The surface this nanobody covers is mostly helical, a patch where aromatic and aliphatic side chains lie among charged and polar ones, with both ends of the chain close by. It belongs to an AraC-like DNA-binding protein from Roseiarcus fermentans, and the sequence used may be just one domain of that protein.

Target: MFALADKPMHVVIAAMHAQPERKWTLEALARIAGMSRSSFAVRFKRTVGEPAMDYLTRWRMIVASDRLANRGMPIAVVAPLVGYESEGAFGAAFKRVMGYSPKQFERAAAG

Starting nanobody: QVQLQESGGGLVQTGGSLRLSCKASGRTFSDLTMAWSRQAPGKQREFVASIFYIEDITYYSGSVKGRFTVSRDNAKETVYLQMNDLKPEDSAVYYCAANRGFVPPFDLDKYAYWGRGTQVTVSS

Computed backbone of the complex, before any changes:
Amino acid sequence: MFALADKPMHVVIAAMHAQPERKWTLEALARIAGMSRSSFAVRFKRTVGEPAMDYLTRWRMIVASDRLANRGMPIAVVAPLVGYESEGAFGAAFKRVMGYSPKQFERAAAG
Amino acid sequence: QVQLQESGGGLVQTGGSLRLSCKASGRTFSDLTMAWSRQAPGKQREFVASIFYIEDITYYSGSVKGRFTVSRDNAKETVYLQMNDLKPEDSAVYYCAANRGFVPPFDLDKYAYWGRGTQVTVSS
């Protein structure tokens, strides 16, 4: 339940949303939340409903899909903007999360 | 846990406009990814538009892009579909759909909650 005010989790979510390209770790997110790594992992999953690193991956793919479909950015530009150094790794994650490869997604979005 | 009620359908002439509304109740609206689909008689259900729960990121089918606009008002717990430059092929029952959190774009099978639909008929 994102809307119930768990202020440390809200702050962490806002940080991930603002900088999807940043090399986030559980340790860094826990530091922002003001708690230990293990306490943060448990609380994030309980509050948000999934592990923090999975949430980050889904957010990265949402942002990537917007850049590909709505802003016409090439795959090579989008991958690093969402924290992927490898187009192969980006493509695999994108397909797993979105159900299409980046190229297939662009074609589906175009019509 | 989420109940959806569409309104705003009706009969309109080719080139006209309609605005559909979908009121959501039961869960926190700001956690919902919302979509519009449509189904004409004898046709499969078709994705129309969606709006994600975060930052109002939107997607459109190619057949409606540039003519339709999806938007949301969290205070009113309502999603809208503004339909401009309507064509006879836009005639269908329009359904509102919702799911908590992430949904892959265009994937209607991943939406858990569905409204009863509202009829849009575009005459020549």

Numbering runs sequentially along each chain and follows no antibody scheme. All structures and outcomes here are computed, so experiments could tell a different story.

At the start, the binder's CDR2 lies against target His17 and the helical stretch from Trp59 to Asn70, while CDR3 reaches from target Arg58 across Met98 to Phe105 and Ala109. Each variant is made from the working design, the best so far, and is compared with it.

The first variant, E55D in CDR2, looks like a step backward in the prediction. Binder Glu55 rests against target Trp59, whereas the Asp55 variant cannot be placed reliably. Aspartate holds the same charge on a shorter side chain, which may suit an aromatic neighbour less well. Glu55 stays.

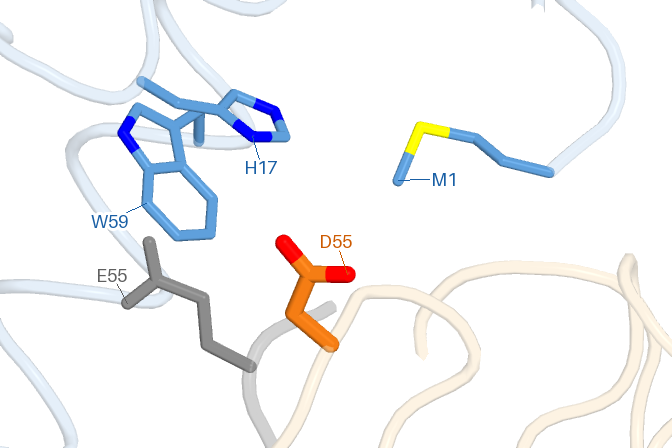
E55D is shown near target Met1, His17 and Trp59, with the old side chain gray, the new one orange and target residues blue. The close-ups each come from a single predicted structure, whose polar contacts are dashed; some don't hold up in repeat predictions, and the text doesn't count them.

With R100H in CDR3, the nanobody is predicted to bind about as well as the working design. Neither arginine nor histidine makes a lasting contact with the target, so there seems little to gain or lose. Arg100 is retained.

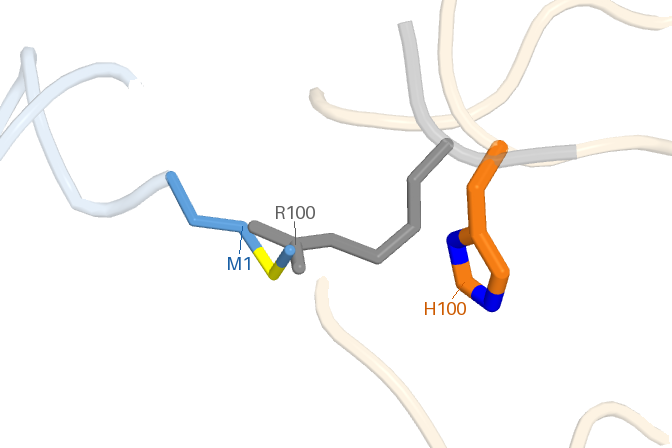
R100H is shown with target Met1.

The variant combining F52M in CDR2 with P105V and F106K in CDR3 is expected to associate less readily. Binder Phe52 touches target Ile62, Pro105 touches Met98 and Phe105, and Phe106 covers Phe105, Ala108 and Ala109. No dependable pose emerges afterwards. A charge on that nonpolar patch or a looser loop could be responsible, but the changes cannot be separated, and all are dropped.

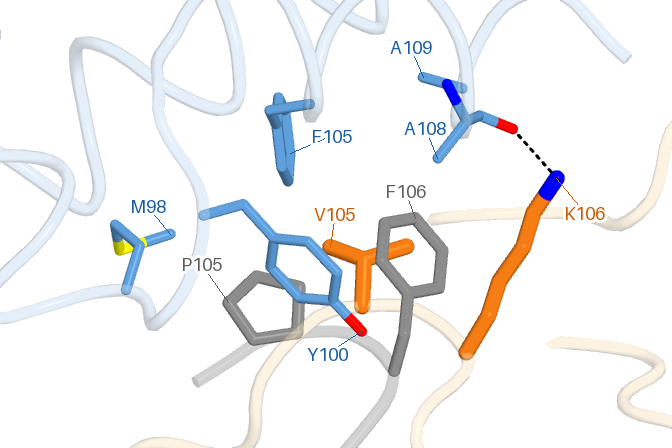
P105V and F106K are shown with target Met98, Tyr100, Phe105, Ala108 and Ala109.

S30G, in CDR1, looks like a wash in the model. Neither residue engages the target steadily. Binder Tyr59 picks up packing against target Asp66 without evident benefit, and Ser30 stays.

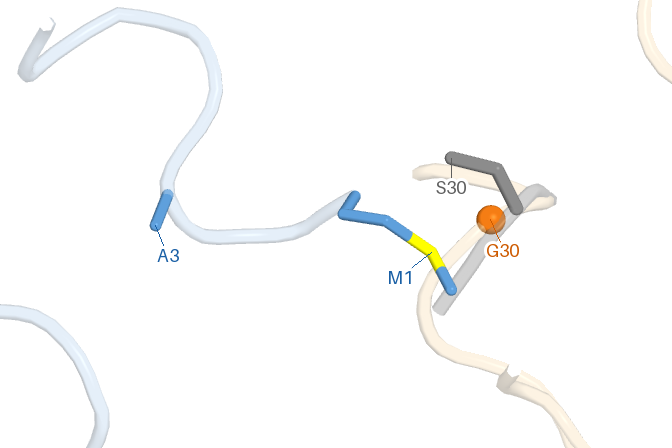
S30G is shown with target Met1 and Ala3.

I57L, in CDR2, gives a predicted binder about as effective as the working design. Binder Ile57 lies on target Trp59 and Asp66. Leucine has similar size and greasiness, but its pose is uncertain, so we cannot say that those contacts survive. It is not adopted.

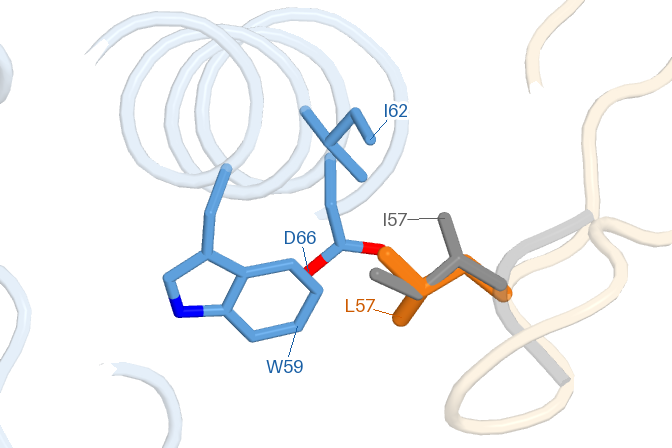
I57L is shown with target Trp59, Ile62 and Asp66.

The I57M variant is modelled to associate about as readily as the working design. Flexible methionine keeps target Trp59 and Asp66 and also reaches Ile62 and Val63. Wider contact does not automatically make a better design, and Ile57 remains.

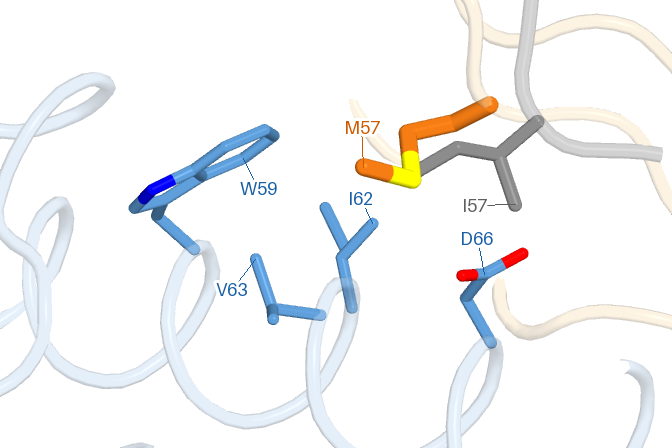
I57M is shown with target Trp59, Ile62, Val63 and Asp66.

F52Q looks like an improvement in the prediction. Binder Phe52 leans on target Ile62, while glutamine has no steady partner. However, binder Ile54 now reaches Ile62, and binder Glu55 forms a hydrogen bond with target His17. Removing the ring may let its CDR2 neighbours settle differently. Gln52 enters the working design.

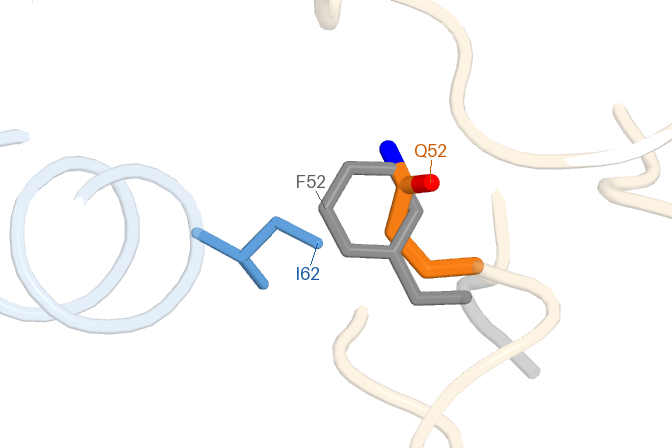
F52Q is shown with target Ile62.

Combining Y59S in CDR2 with F102I and P104W in CDR3 gives a much weaker predicted binder. Beforehand, binder Tyr59 hydrogen-bonds to target Ser65 and lies against it and Phe105. Binder Phe102 covers target Arg58, Ile62, Val97 and Met98, and binder Pro104 also meets Met98. The variant has no trustworthy pose. Shrinking two side chains while enlarging a third plausibly spoils the fit, and the set is discarded.

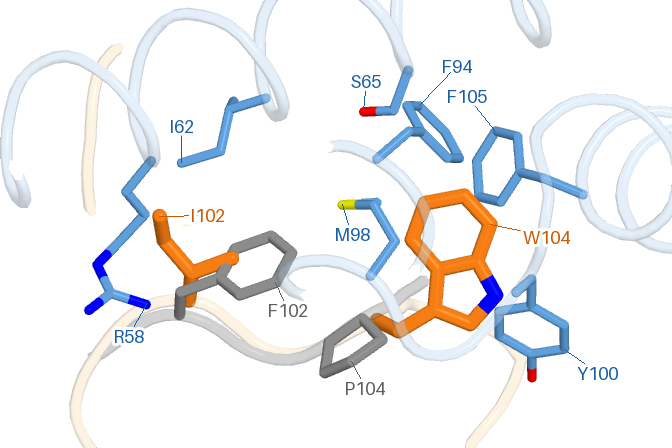
F102I and P104W are laid onto the earlier design's pose, near target Arg58, Ile62, Phe94, Met98 and Phe105.

The variant carrying Y59M, F102V and F106M is computed to associate more readily. Binder Met59 gives up the hydrogen bond but fits against target Ser65, Ala69 and Phe105. Binder Val102 keeps target Arg58 and Ile62, exchanges Val97 and Met98 for Tyr55 and Trp59, and hydrogen-bonds to Arg58 through its backbone. Binder Met106 retains the partners of the phenylalanine it replaces.

Elsewhere, binder Gln52 meets target Ile62, binder Arg100 meets target Phe2, and framework Gly62 forms a backbone-to-backbone hydrogen bond with target Ala108. The contacts recently gained by binder Ile54 and Glu55 disappear. Slimmer nonpolar side chains may allow the whole interface to reseat, though no single change can take the credit. All three are carried forward.

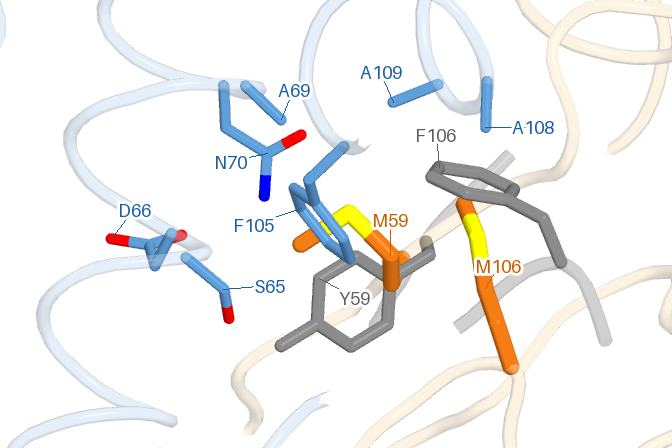
Y59M and F106M are shown with target Ser65, Ala69, Phe105, Ala108 and Ala109.

D31N, I57T and R100H, one in each CDR, together look like a large step backward in the model. Binder Asp31 and Arg100 both touch target Phe2, and binder Ile57 sits on target Trp59 and Asp66. The variant cannot be positioned with confidence. Threonine may be too small and polar here, and the earlier neutrality of R100H is no guarantee now that the arginine has a partner. None is kept.

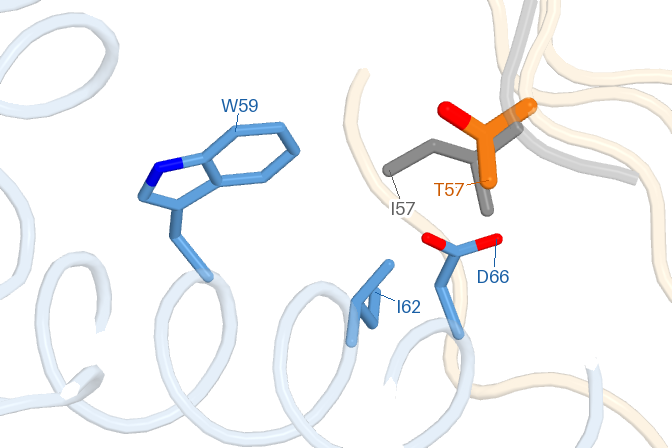
I57T is laid onto the earlier design's pose, beside target Trp59, Ile62 and Asp66.

With I54K in CDR2 and P104G and P105G in CDR3, the nanobody is predicted to bind far more weakly. Lys54 keeps the isoleucine's contact with target His17 but loses Trp59. The prolines press on target Arg58, Met98 and Phe105, whereas the glycines only graze Ile62, Val97 and Met98. Binder Met59 and Met106 also lose contacts, and gains by binder Asp31 and Ile57 do not compensate. Paired glycines probably cost both packing surface and loop rigidity, although the lysine may share the blame. The working design stands.

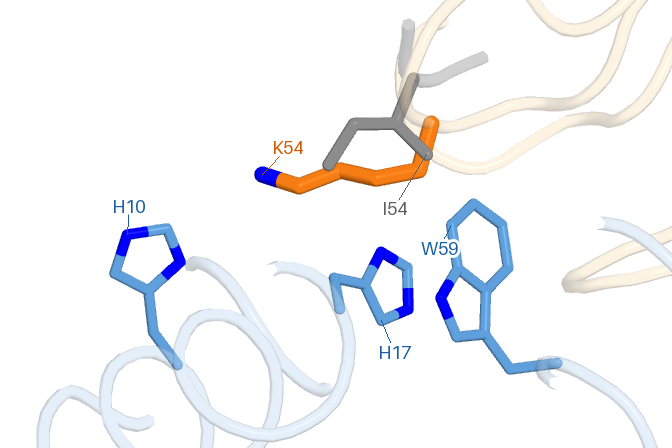
I54K is shown with target His10, His17 and Trp59.

The M59Y variant, which restores the original residue, is expected to associate much less readily. Methionine fits against target Ser65, Ala69 and Phe105, but with tyrosine no reliable pose is found. Since earlier designs accommodate tyrosine, its rigid ring presumably conflicts with the interface as arranged around binder Val102 and Met106. Met59 stays.

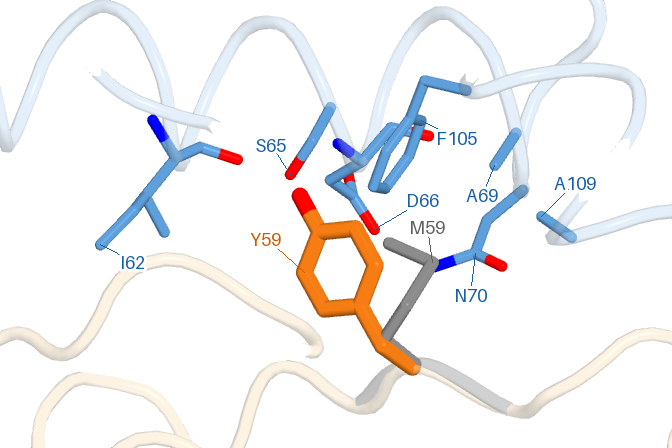
M59Y is laid onto the earlier design's pose, near target Ser65, Asp66, Ala69 and Phe105.

R100M looks like a wash in the prediction. Methionine lies against target Phe2 as arginine does, suggesting that this contact needs no positive charge. Binder Ile57 additionally reaches target Val63, but the working design keeps Arg100.

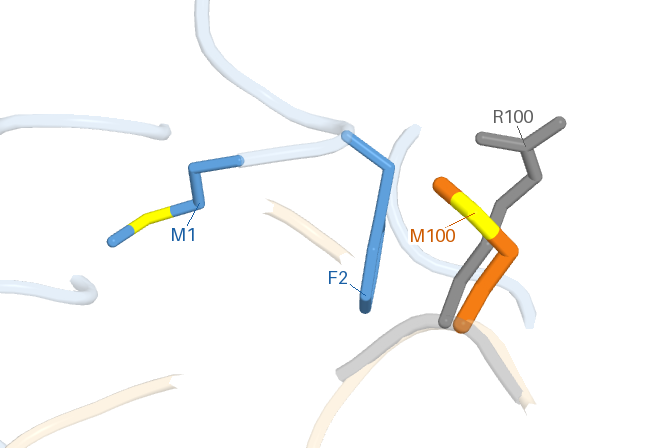
R100M is shown with target Met1 and Phe2.

Together, D31E, M59Y and M106P make a far weaker binder in the model. Binder Glu31 extends the contact with target Phe2 to Met1 and hydrogen-bonds to both backbones, and binder Ile57 gains target Ile62. But Tyr59 loses target Ser65, while Pro106 leaves target Phe105, Ala108 and Ala109 and merely brushes Tyr100. The bond from binder Gly62 to target Ala108 also goes. M59Y alone is already very costly, so the proline's share is unclear. The set is dropped.

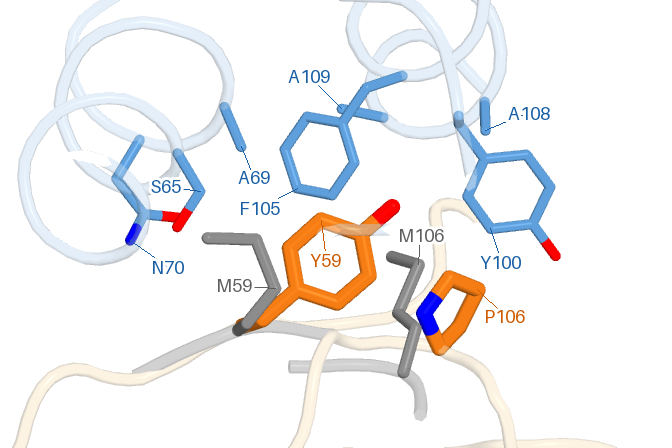
M59Y and M106P are shown with target Ser65, Ala69, Tyr100, Phe105, Ala108 and Ala109.

The V102D variant is predicted to associate less readily. Binder Val102 nestles among target Tyr55, Arg58, Trp59 and Ile62. Aspartate forms a salt bridge with Arg58 and still touches Ile62, but loses both aromatic residues and the backbone hydrogen bond. Binder Met106 also slips off target Phe105. The ion pair apparently fails to repay the lost packing and the cost of taking a charge out of water. Val102 remains.

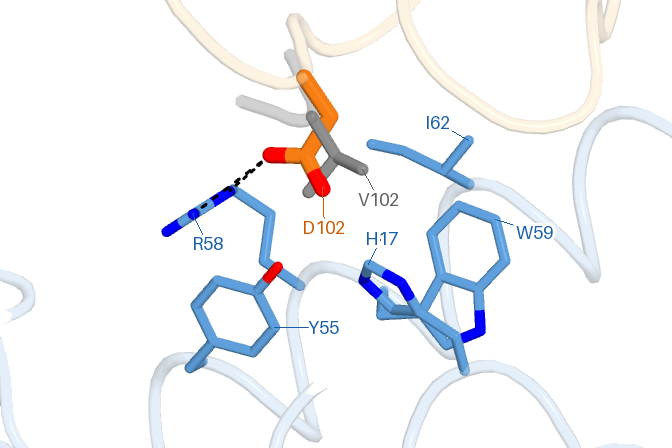
V102D is shown with target His17, Tyr55, Arg58, Trp59 and Ile62.

E55G looks like a large improvement in the prediction. Glutamate rests on target Trp59, which glycine hardly reaches. Binder Ile54 also leaves Trp59, while binder Ile57 gains target Ile62 and Val63. Given that aspartate fares worse than glutamate, the benefit may come from removing the charge or from glycine's backbone freedom, more than from shortening alone. Gly55 joins the working design.

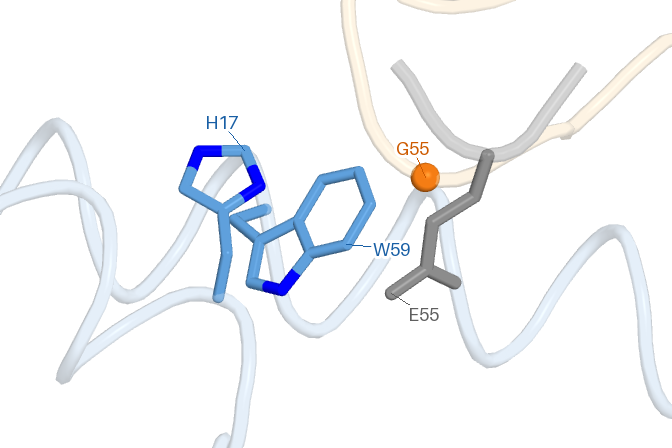
E55G is shown with target His17 and Trp59.

T58H, in CDR2, yields a weaker predicted binder. Both residues hydrogen-bond through their backbone to target Asn70, and binder Ile54 regains target Trp59. These contacts do not explain the decline. Thr58 is kept.

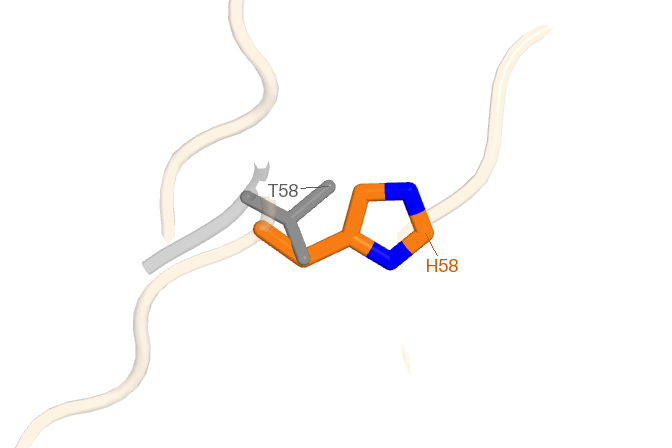
T58H is shown with no target residue close enough to draw.

The best design overall carries F52Q, E55G, Y59M, F102V and F106M. It is predicted to bind far better than the starting nanobody, and its interface is modelled with confidence.

Final nanobody: QVQLQESGGGLVQTGGSLRLSCKASGRTFSDLTMAWSRQAPGKQREFVASIQYIGDITMYSGSVKGRFTVSRDNAKETVYLQMNDLKPEDSAVYYCAANRGVVPPMDLDKYAYWGRGTQVTVSS

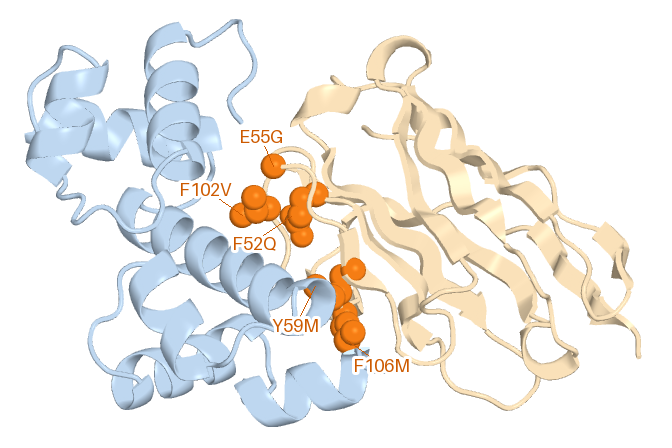
The final complex is shown with the target pale blue, the binder pale orange and the side chains that differ from the start as orange spheres.

The predictions favor a binder that covers this target's helices with moderately sized nonpolar side chains. Binder Val102 fits among target Tyr55, Arg58, Trp59 and Ile62, and an isoleucine or similar residue at binder position 57 spans target Trp59, Ile62, Val63 and Asp66. Binder Met59 and Met106 share target Phe105, with methionine strongly preferred to tyrosine at 59 in this setting. Binder Pro104 and Pro105 cover target Met98 and seem worth keeping, although neither is changed alone. In CDR2, glutamine is favored over phenylalanine at 52, and glycine over an acidic residue at 55.

Around this core, binder Ile54 meets target His17, and either arginine or methionine at binder position 100 serves against target Phe2. Hydrogen bonds link binder Tyr53, Thr58, Gly62 and Lys65 to target Tyr55, Asn70, Ala108 and Ala69, respectively. The predictions argue against aspartate at binder positions 55 and 102, histidine at 58, and combinations that give up nonpolar packing or loosen CDR3, even when a new polar contact comes in exchange.